# Antibody mutations against a DUF3791 domain-containing protein

The target, a DUF3791 domain-containing protein from Adlercreutzia: MAKSPEQLSVLLGTATLPGLFERLGFTEPCQIEEFYASNFYELLRNPDSGLWHLSSAALADLYRQEVERGFFDDPEEQS

The starting antibody Fv: VH: QITLKESGPTLVKPTQTLTLTCTFSGFSLSTIGLEVSWIRQPPGKALEWLASIFLSDYKDYNPSLKSRLTVTKDTSKNQVVLTMTNMDPVDTATYYCARTRKGGFEYWGQGTLVTVSS VL: DIQMTQSPSSLSTSVGDRVTITCRASQDIILELAWYQQKPGKAPKLLIYDASNLQSGVASRFSGSGSGTDFTFTISSLQPEDVATYFCQQDFSSHLTFGQGTKLEIK

Modelled complex:
């Protein structure tokens, strides 16, 4: 189950991200570009974060919180 | 060690409101990535998803039942509550709560049979 | 909503036989499909997630394959304890849907 960063990026791109983008309602290329530039995506692609274990629905919920509040800008302030 | 348990009435009359509670142990409703769902199964029939509630308190409902459903959570009580209005005999089913992990419903309660009859 | 069409609806076969069940989605769901086993009077048990990943603690005779709209669930060698109903579930859209199930019996 644990993966190198490269293996995880492939798993995300084939299994997780397409469903996540659908749930987020992305209709414009700029929304996808913003996602890949987000702190959320940097955490998601890091195997040590554990986020890759979550469903697309749960990831969509978390991403909406990041967009609204910067939920992942300072992980030490979150439990 | 993670467990879910449904509780509530087993017999409800037509037009009444059903309230079911799912009580959790072994994890917190403040867990990052929380996703809890209600699913029902009429006797001998397919499973039907009803509603889901997430960490942020965002909620999804089955569109065919949306006007009759409310899902809420109470983190301090470690409970998720489903309310379904205007019950009808066709709503007789086993009601499950379930927790999602990557790609599926990994943890299920034992289910509670709710019979709607006069 | 995304319709999940399962076939066959029932299957009767012998211990040791290979079992194949298919699930077809009404639109492209990429890999967002799970397979469950359910025995009478019990909650469903997750076997396969994301089309092909075996859930922890599930026997290796169970497998899944496919992508897009066509998915296959396989039991490589049927055992007596595999008598159950099997069904698929898509998790691509926010409106989760389940297949109608395949009842598996032993001759």
């Amino acid at each position: 189950m644990a993966k190198s960063p490269e293996q995880l990026s492939v798993l995300l791109g084939t299994a997780t991200l397409p469903g996540l983008f659908e749930r987020l309602g992305f209709t414009e290329p700029c929304q996808i570009e913003e996602f890949y530039a987000s702190n959320f995506y940097e955490l998601l692609r890091n195997p040590d974060s554990g986020l890759w274990h979550l469903s697309s629905a749960a990831l969509a919920d978390l991403y909406r919180q990041e967009v609204e509040r910067g939920f992942f800008d300072d992980p030490e302030e979150q439990s | 060690q993670i467990t879910l348990k449904e509780s509530g009435p087993t017999l409800v009359k037509p037009t009444q409101t059903l309230t079911l509670t799912c009580t959790f142990s072994g994890f917190s409703l403040s867990t990052i990535g929380l996703e809890v769902s209600w699913i029902r199964q009429p006797p001998g029939k397919a499973l039907e998803w009803l509603a889901s509630i997430f960490l942020s308190d965002y909620k999804d409902y089955n569109p065919s039942l949306k006007s009759r459903l409310t899902v809420t959570k109470d983190t301090s009580k470690n409970q998720v509550v489903l309310t379904m209005t205007n019950m009808d005999p066709v709503d007789t089913a086993t009601y499950y709560c379930a927790r999602t992990r990557k790609g599926g419903f990994e943890y299920w309660g034992q289910g509670t049979l709710v019979t709607v009859s006069s | 909503d995304i319709q999940m069409t399962q076939s066959p609806s029932s299957l009767s076969t012998s211990v040791g036989d290979r079992v194949t069940i298919t699930c077809r989605a009404s639109q492209d769901i990429i890999l967002e499909l799970a397979w469950y086993q359910q025995k009478p009077g019990k909650a469903p048990k997750l076997l396969i997630y994301d089309a092909s990943n075996l859930q922890s603690g599930v026997a290796s005779r169970f497998s899944g394959s496919g992508s897009g709209t066509d998915f296959t669930f396989t039991i490589s060698s049927l055992q007596p304890e595999d008598v159950a109903t099997y069904f698929c579930q898509q998790d691509f859209s926010s409106h989760l849907t389940f297949g109608q199930g395949t009842k598996l019996e032993i001759k």

The site is mostly helical. The light chain faces target residues T14 to R23 and reaches target S56, while the heavy chain lies along target H53 to Q65. Numbering is sequential within each chain and follows no antibody scheme. All structures and binding effects here are inferred by computation, not observed.

## The heavy chain near target S55 to D61

What happens when the starting design takes heavy-chain E35K and light-chain Y49R?

Result: The candidate ranks lower. Heavy-chain E35 in CDR-H1 originally hydrogen-bonds to target S55, while light-chain Y49, in the framework, has no stable target contact. With both positive side chains present, the antibody cannot be placed reliably, so the contacts do not reveal which is responsible.

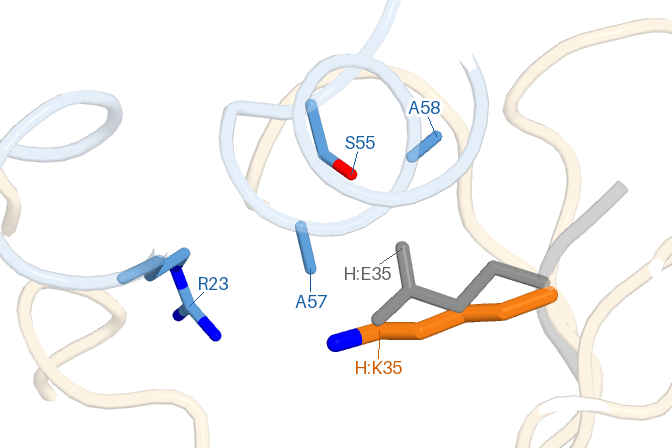
Heavy-chain E35K is overlaid on the earlier pose near target R23, S55, A57 and A58, with the old side chain gray, the new one orange and the target blue. The close-ups each come from a single predicted structure, whose polar contacts are dashed; only those that persist from model to model count as bonds in the text.

How does heavy-chain G33T/F54G compare with the start?

Result: It is inferior by the score. Heavy-chain G33 only grazes the target, whereas heavy-chain F54 in CDR-H2 rests against target A57, A58 and D61. Removing that ring may cost packing, and threonine may crowd the space around the former glycine, but the new pose is too uncertain to tell.

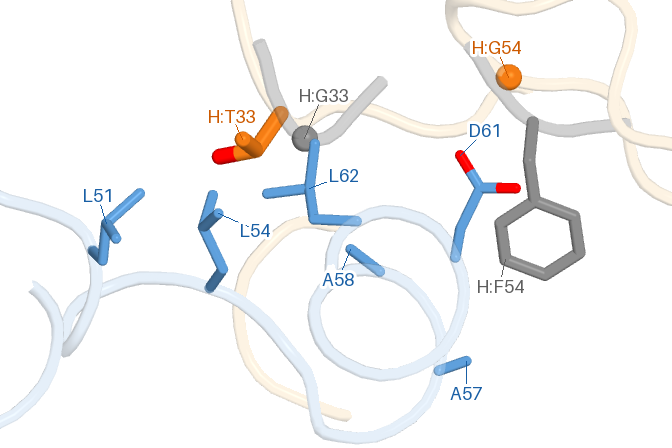
Heavy-chain G33T/F54G is overlaid on the earlier pose beside target L54, A57, A58, D61 and L62.

## The light-chain loops and target T14 to R23

What does light-chain E32Q do in CDR-L1?

Result: It ranks higher and becomes the running best. Glutamine keeps the hydrogen bond to target S56, adds one to the backbone of target G19 and packs against target A15. Unlike charged glutamate, its amide can donate hydrogen bonds, which probably suits this spot. Elsewhere, heavy-chain Y58 meets target R64 and light-chain F92 meets target P18, although heavy-chain K102 leaves target L54 and light-chain D91 loses its salt bridge to target R23.

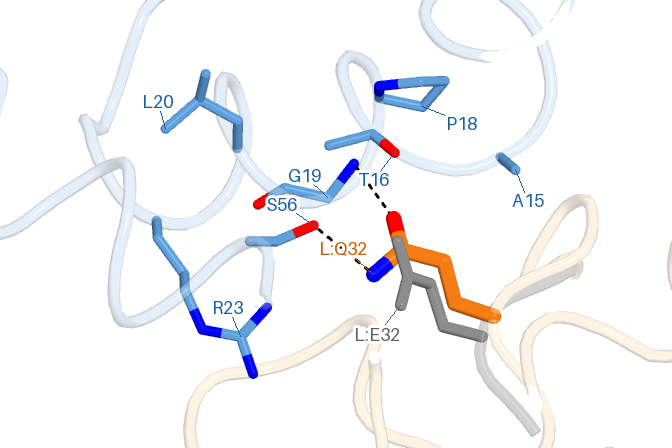
Light-chain E32Q is shown with target A15, P18, G19, R23 and S56.

Does light-chain S94T in CDR-L3 make a difference?

Result: The mutation is predicted to be tolerated, ranking about level, and the running best stays unchanged. Serine and threonine both merely brush target R23, so the extra methyl group seems to have little to act on. Heavy-chain K102 regains its packing against target L54.

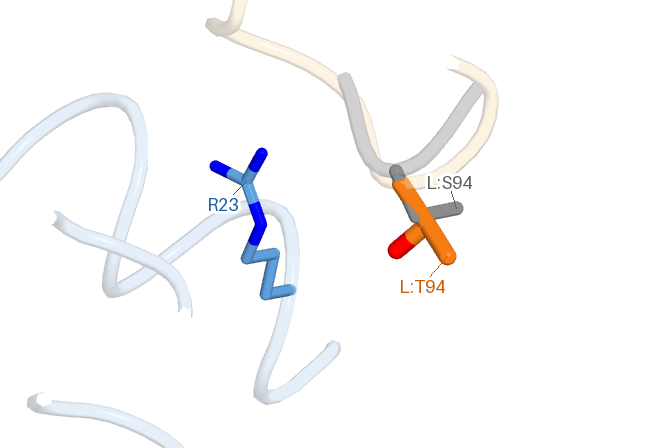
Light-chain S94T is shown beside target R23.

What about light-chain Q32Y/S94T?

Result: This candidate ranks lower. The tyrosine hydrogen-bonds to target S56 and the backbone of target A15 and T16, and packs against A15 and G19. However, light-chain L31 loses target T14, and light-chain F92 loses target P18 and G19. Since S94T alone is neutral, the likely cause is the bulky ring, which may make its contacts at its neighbours' expense.

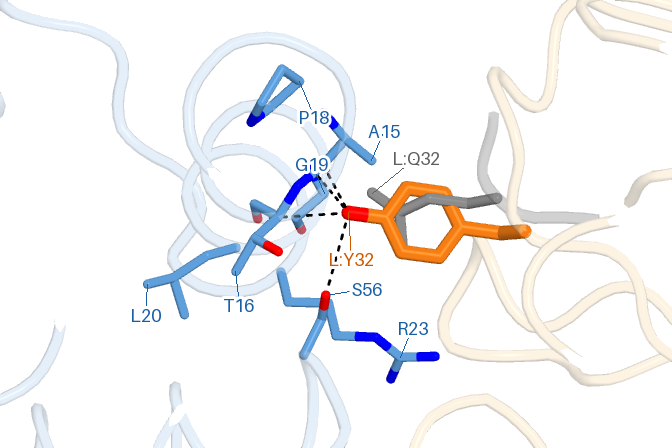
Light-chain Q32Y appears among target A15, T16, P18, G19 and S56.

How do heavy-chain E35L and light-chain Q32T fare together?

Result: The pair is predicted to be damaging. Leucine cannot keep the hydrogen bond to target S55, and the short threonine holds none of glutamine's contacts with target A15, G19 and S56. The antibody shifts, gaining a backbone hydrogen bond from heavy-chain R101 to target S55 and restoring the salt bridge to target R23, while losing contacts that include packing on target T14 and A58. Either mutation could explain the decline.

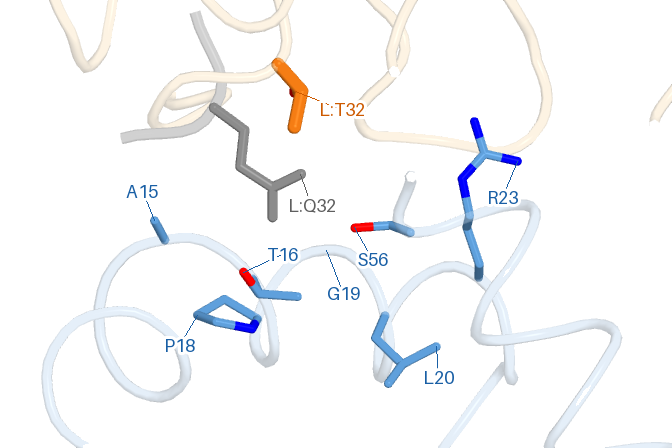
Light-chain Q32T is drawn with target A15, G19, R23 and S56.

What follows from light-chain F92M/L96G in CDR-L3?

Result: The candidate is inferior by the score, and its pose is unresolved. In the running best, light-chain F92 covers target P18, G19 and E22 and bonds through its backbone to target R23, which light-chain L96 only skims. Methionine may cover this helix less well than a flat ring, and glycine may loosen the loop.

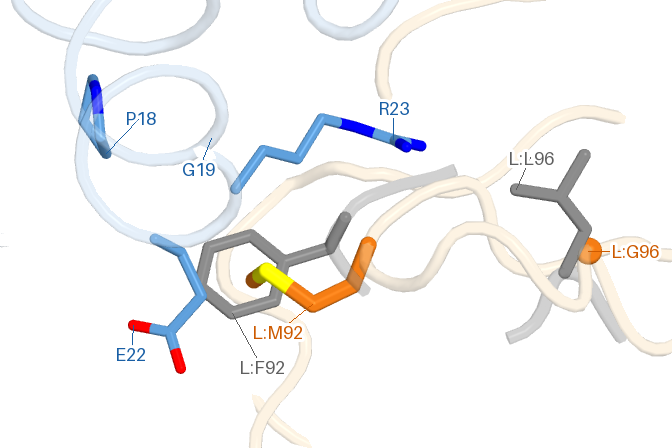
Light-chain F92M/L96G is shown against target P18, G19, E22 and R23.

Where does light-chain S94D/L96Q rank?

Result: It ranks lower than the running best. Both original residues sit at the fringe of target R23. An aspartate near an arginine could in principle form a salt bridge, but no dependable pose emerges, and the contacts leave the loss unexplained.

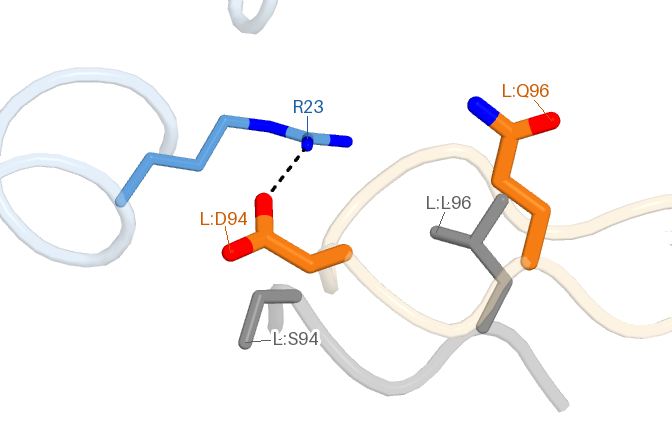
Light-chain S94D/L96Q appears next to target R23.

What is the effect of light-chain L31G/Q32D?

Result: These mutations are predicted to be damaging, and the candidate's placement is uncertain. Glycine removes the side chain that packs against target T14 and A15. Aspartate puts a shorter, charged group where glutamine bonds to target G19 and S56. Both are plausible costs that this pair cannot separate.

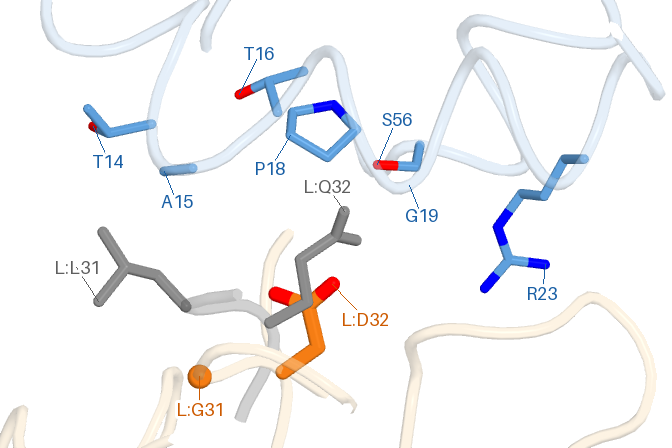
Light-chain L31G/Q32D is drawn with target T14, A15, G19 and S56.

## CDR-H2 around target D61, with the light-chain loops

How does heavy-chain L55M compare?

Result: It ranks about the same and is not carried forward. Leucine's backbone hydrogen-bonds to target D61, whereas methionine makes only glancing contact with target D61, L62 and Q65. Neither side chain appears to contribute much.

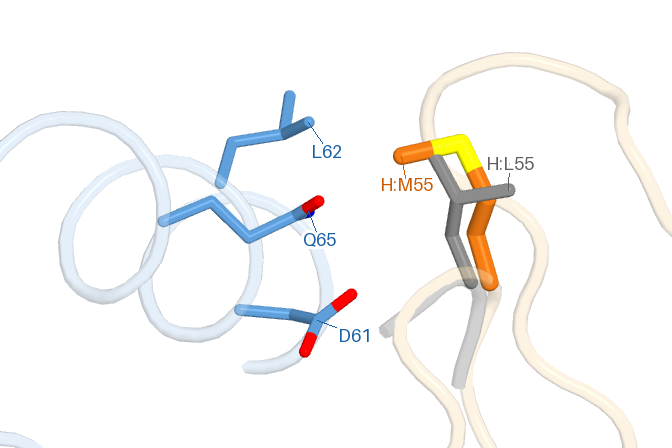
Heavy-chain L55M is shown near target D61, L62 and Q65.

What comes of pairing heavy-chain F54Y with light-chain L31I?

Result: The candidate is superior by the score, and both mutations join the running best. Tyrosine keeps the ring's packing against target A57 and D61, though not A58. Isoleucine touches target T14 and A15 just as leucine does. These similar contacts do not explain the gain, and neither mutation can be credited alone.

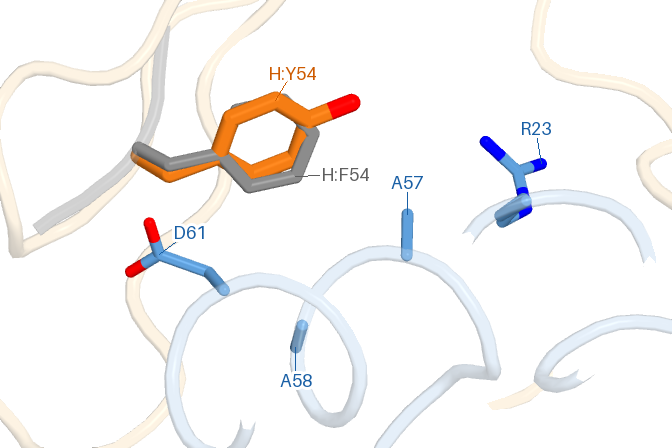
Heavy-chain F54Y appears with target R23, A57, A58 and D61.

What does light-chain Q32D do by itself?

Result: It ranks far lower. Glutamine's hydrogen bonds to target S56 and the G19 backbone disappear, and aspartate scarcely reaches target A15 and G19. Taken with glutamate, threonine and tyrosine, this suggests that the position favors a neutral hydrogen-bonding group with enough reach and little bulk.

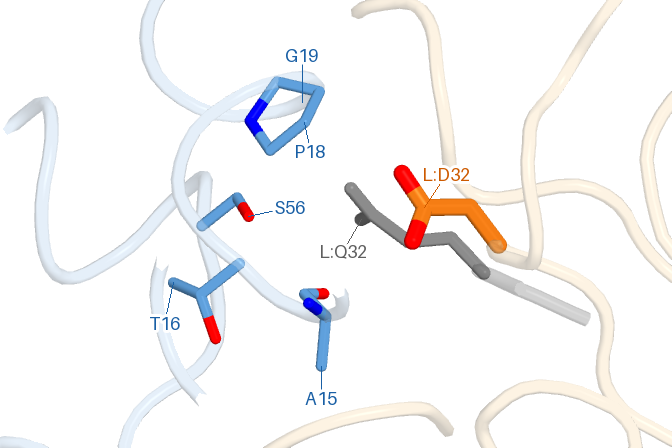
Light-chain Q32D is shown among target A15, T16, P18, G19 and S56.

How does the design respond to heavy-chain S56Y with light-chain F92S?

Result: The combination is predicted to be severely damaging, and it yields no trustworthy pose. Heavy-chain S56 holds target D61 through backbone and side-chain hydrogen bonds and packs against target Q65, an arrangement tyrosine probably cannot copy. The light-chain mutation also strips away the ring covering target P18, G19 and E22, so both sides of the interface may suffer.

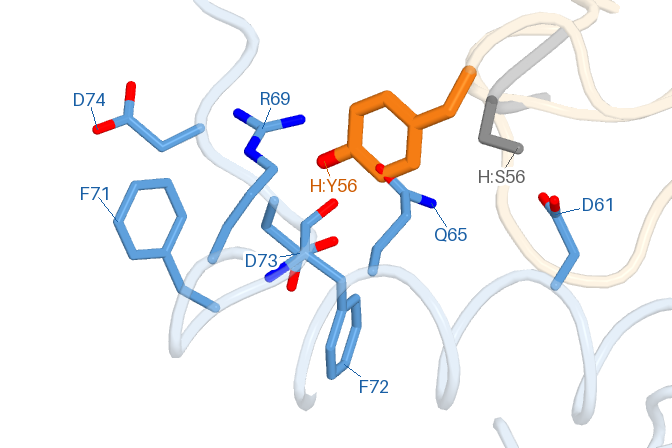
Heavy-chain S56Y is overlaid on the earlier pose near target D61, Q65, F71 and D73.

What happens with heavy-chain L55Y?

Result: It is predicted to be advantageous and becomes the running best. Tyrosine retains the backbone hydrogen bond to target D61, packs against target Q65 and D73, and hydrogen-bonds to D73. Light-chain I30 also gains contact with target T14. A long ring tipped with a hydroxyl apparently engages the target loop at D73 in a way that leucine and methionine cannot.

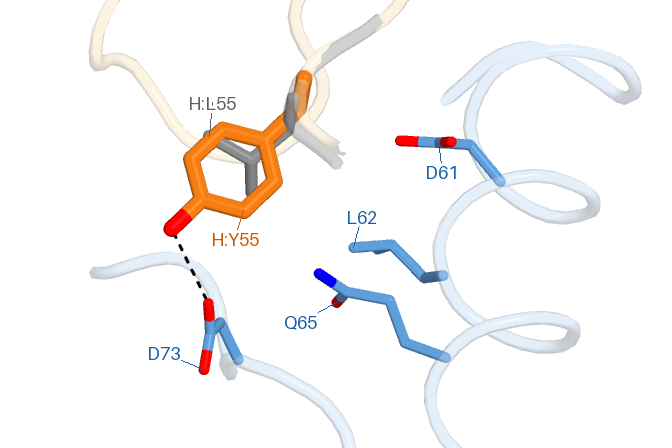
Heavy-chain L55Y is drawn with target D61, L62, Q65 and D73.

Where do heavy-chain S56F and light-chain D91H leave the design?

Result: The candidate ranks lower. Phenylalanine keeps the backbone bond to target D61 and packs against target D61, L62 and Q65, but serine's side-chain bond is gone and heavy-chain Y55 loses target D73. Histidine preserves the backbone bond to target R23, and heavy-chain K102 gains one to target H53. The lost polar contacts are a plausible cause, although a cost from histidine cannot be excluded.

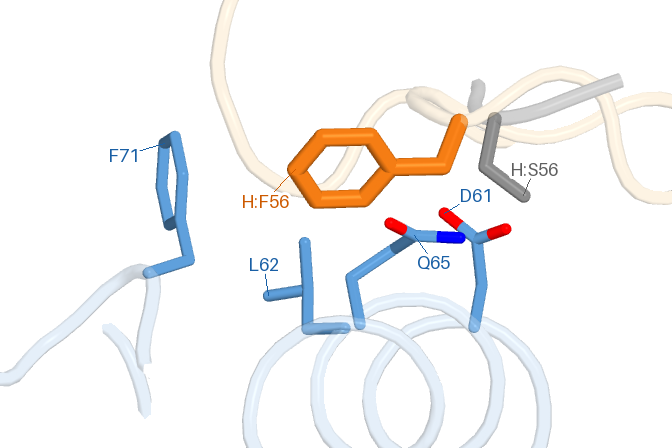
Heavy-chain S56F appears beside target D61, L62, Q65 and F71.

## CDR-H3 and target H53 to S55

How does heavy-chain K102T fare alongside light-chain S94T?

Result: The pair is superior by the score and is carried forward. Lysine packs against target H53 and L54, while its replacement only brushes target H53 and S55. Neighbouring heavy-chain R101 now packs against target L54 and forms a backbone-to-backbone hydrogen bond with target S55. Heavy-chain E35 loses its bond to that serine, and light-chain I30 and I31 leave target T14, with I30 gaining target A15.

Light-chain T94 still hardly meets target R23, and S94T alone is neutral in an earlier background. K102T is therefore the likelier contributor, perhaps because a smaller side chain lets CDR-H3 settle against the target.

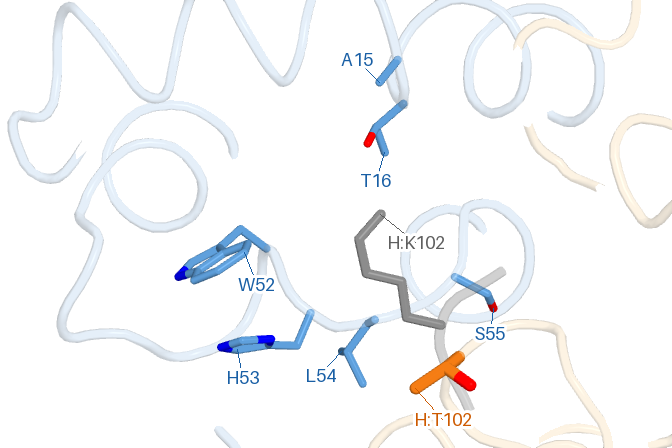
Heavy-chain K102T is shown with target T16, W52, H53, L54 and S55.

## The whole interface

The overall best design: VH: QITLKESGPTLVKPTQTLTLTCTFSGFSLSTIGLEVSWIRQPPGKALEWLASIYYSDYKDYNPSLKSRLTVTKDTSKNQVVLTMTNMDPVDTATYYCARTRTGGFEYWGQGTLVTVSS VL: DIQMTQSPSSLSTSVGDRVTITCRASQDIIIQLAWYQQKPGKAPKLLIYDASNLQSGVASRFSGSGSGTDFTFTISSLQPEDVATYFCQQDFSTHLTFGQGTKLEIK

It carries heavy-chain F54Y/L55Y/K102T and light-chain L31I/E32Q/S94T. It ranks far higher than the start, and its interface is predicted with confidence.

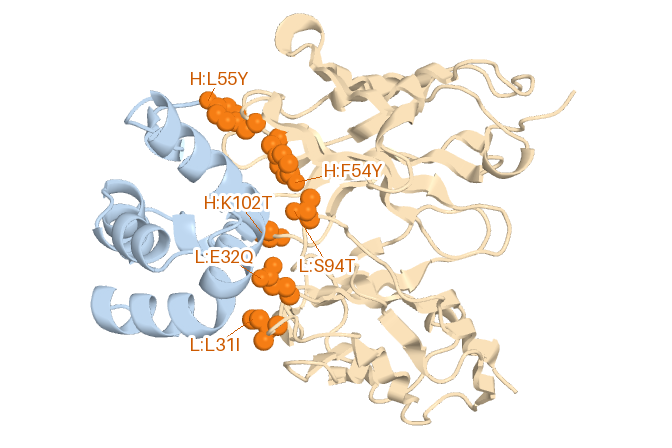
The final complex shows the target in pale blue and the binder in pale orange, with side chains that differ from the start as orange spheres.

On the light chain, the predictions favor glutamine at position 32, hydrogen-bonded to target S56, over acidic, shorter or bulkier residues. Aliphatic side chains at light-chain 30 and 31 cover target A15 and P18, and an aromatic ring at light-chain 92 lies over target P18, G19 and E22. Target R23 is held by the backbone of light-chain D91 and S93.

On the heavy chain, they favor an aromatic ring at 54 against target D61, tyrosine at 55 reaching target D73, and a small serine at 56 bonded to target D61. Heavy-chain I32 adds packing against target L62, D73 to P75 and Q78, and heavy-chain Y58 rests on target R64. Threonine appears preferable to lysine at heavy-chain 102, with neighbouring R101 engaging target L54 and S55.

The clearest single mutation to avoid is light-chain Q32D. On the less direct evidence of paired mutations, the predictions also disfavor large rings at heavy-chain 56, lysine or leucine at heavy-chain 35, glycine at light-chain 31, and removal of the rings at heavy-chain 54 and light-chain 92.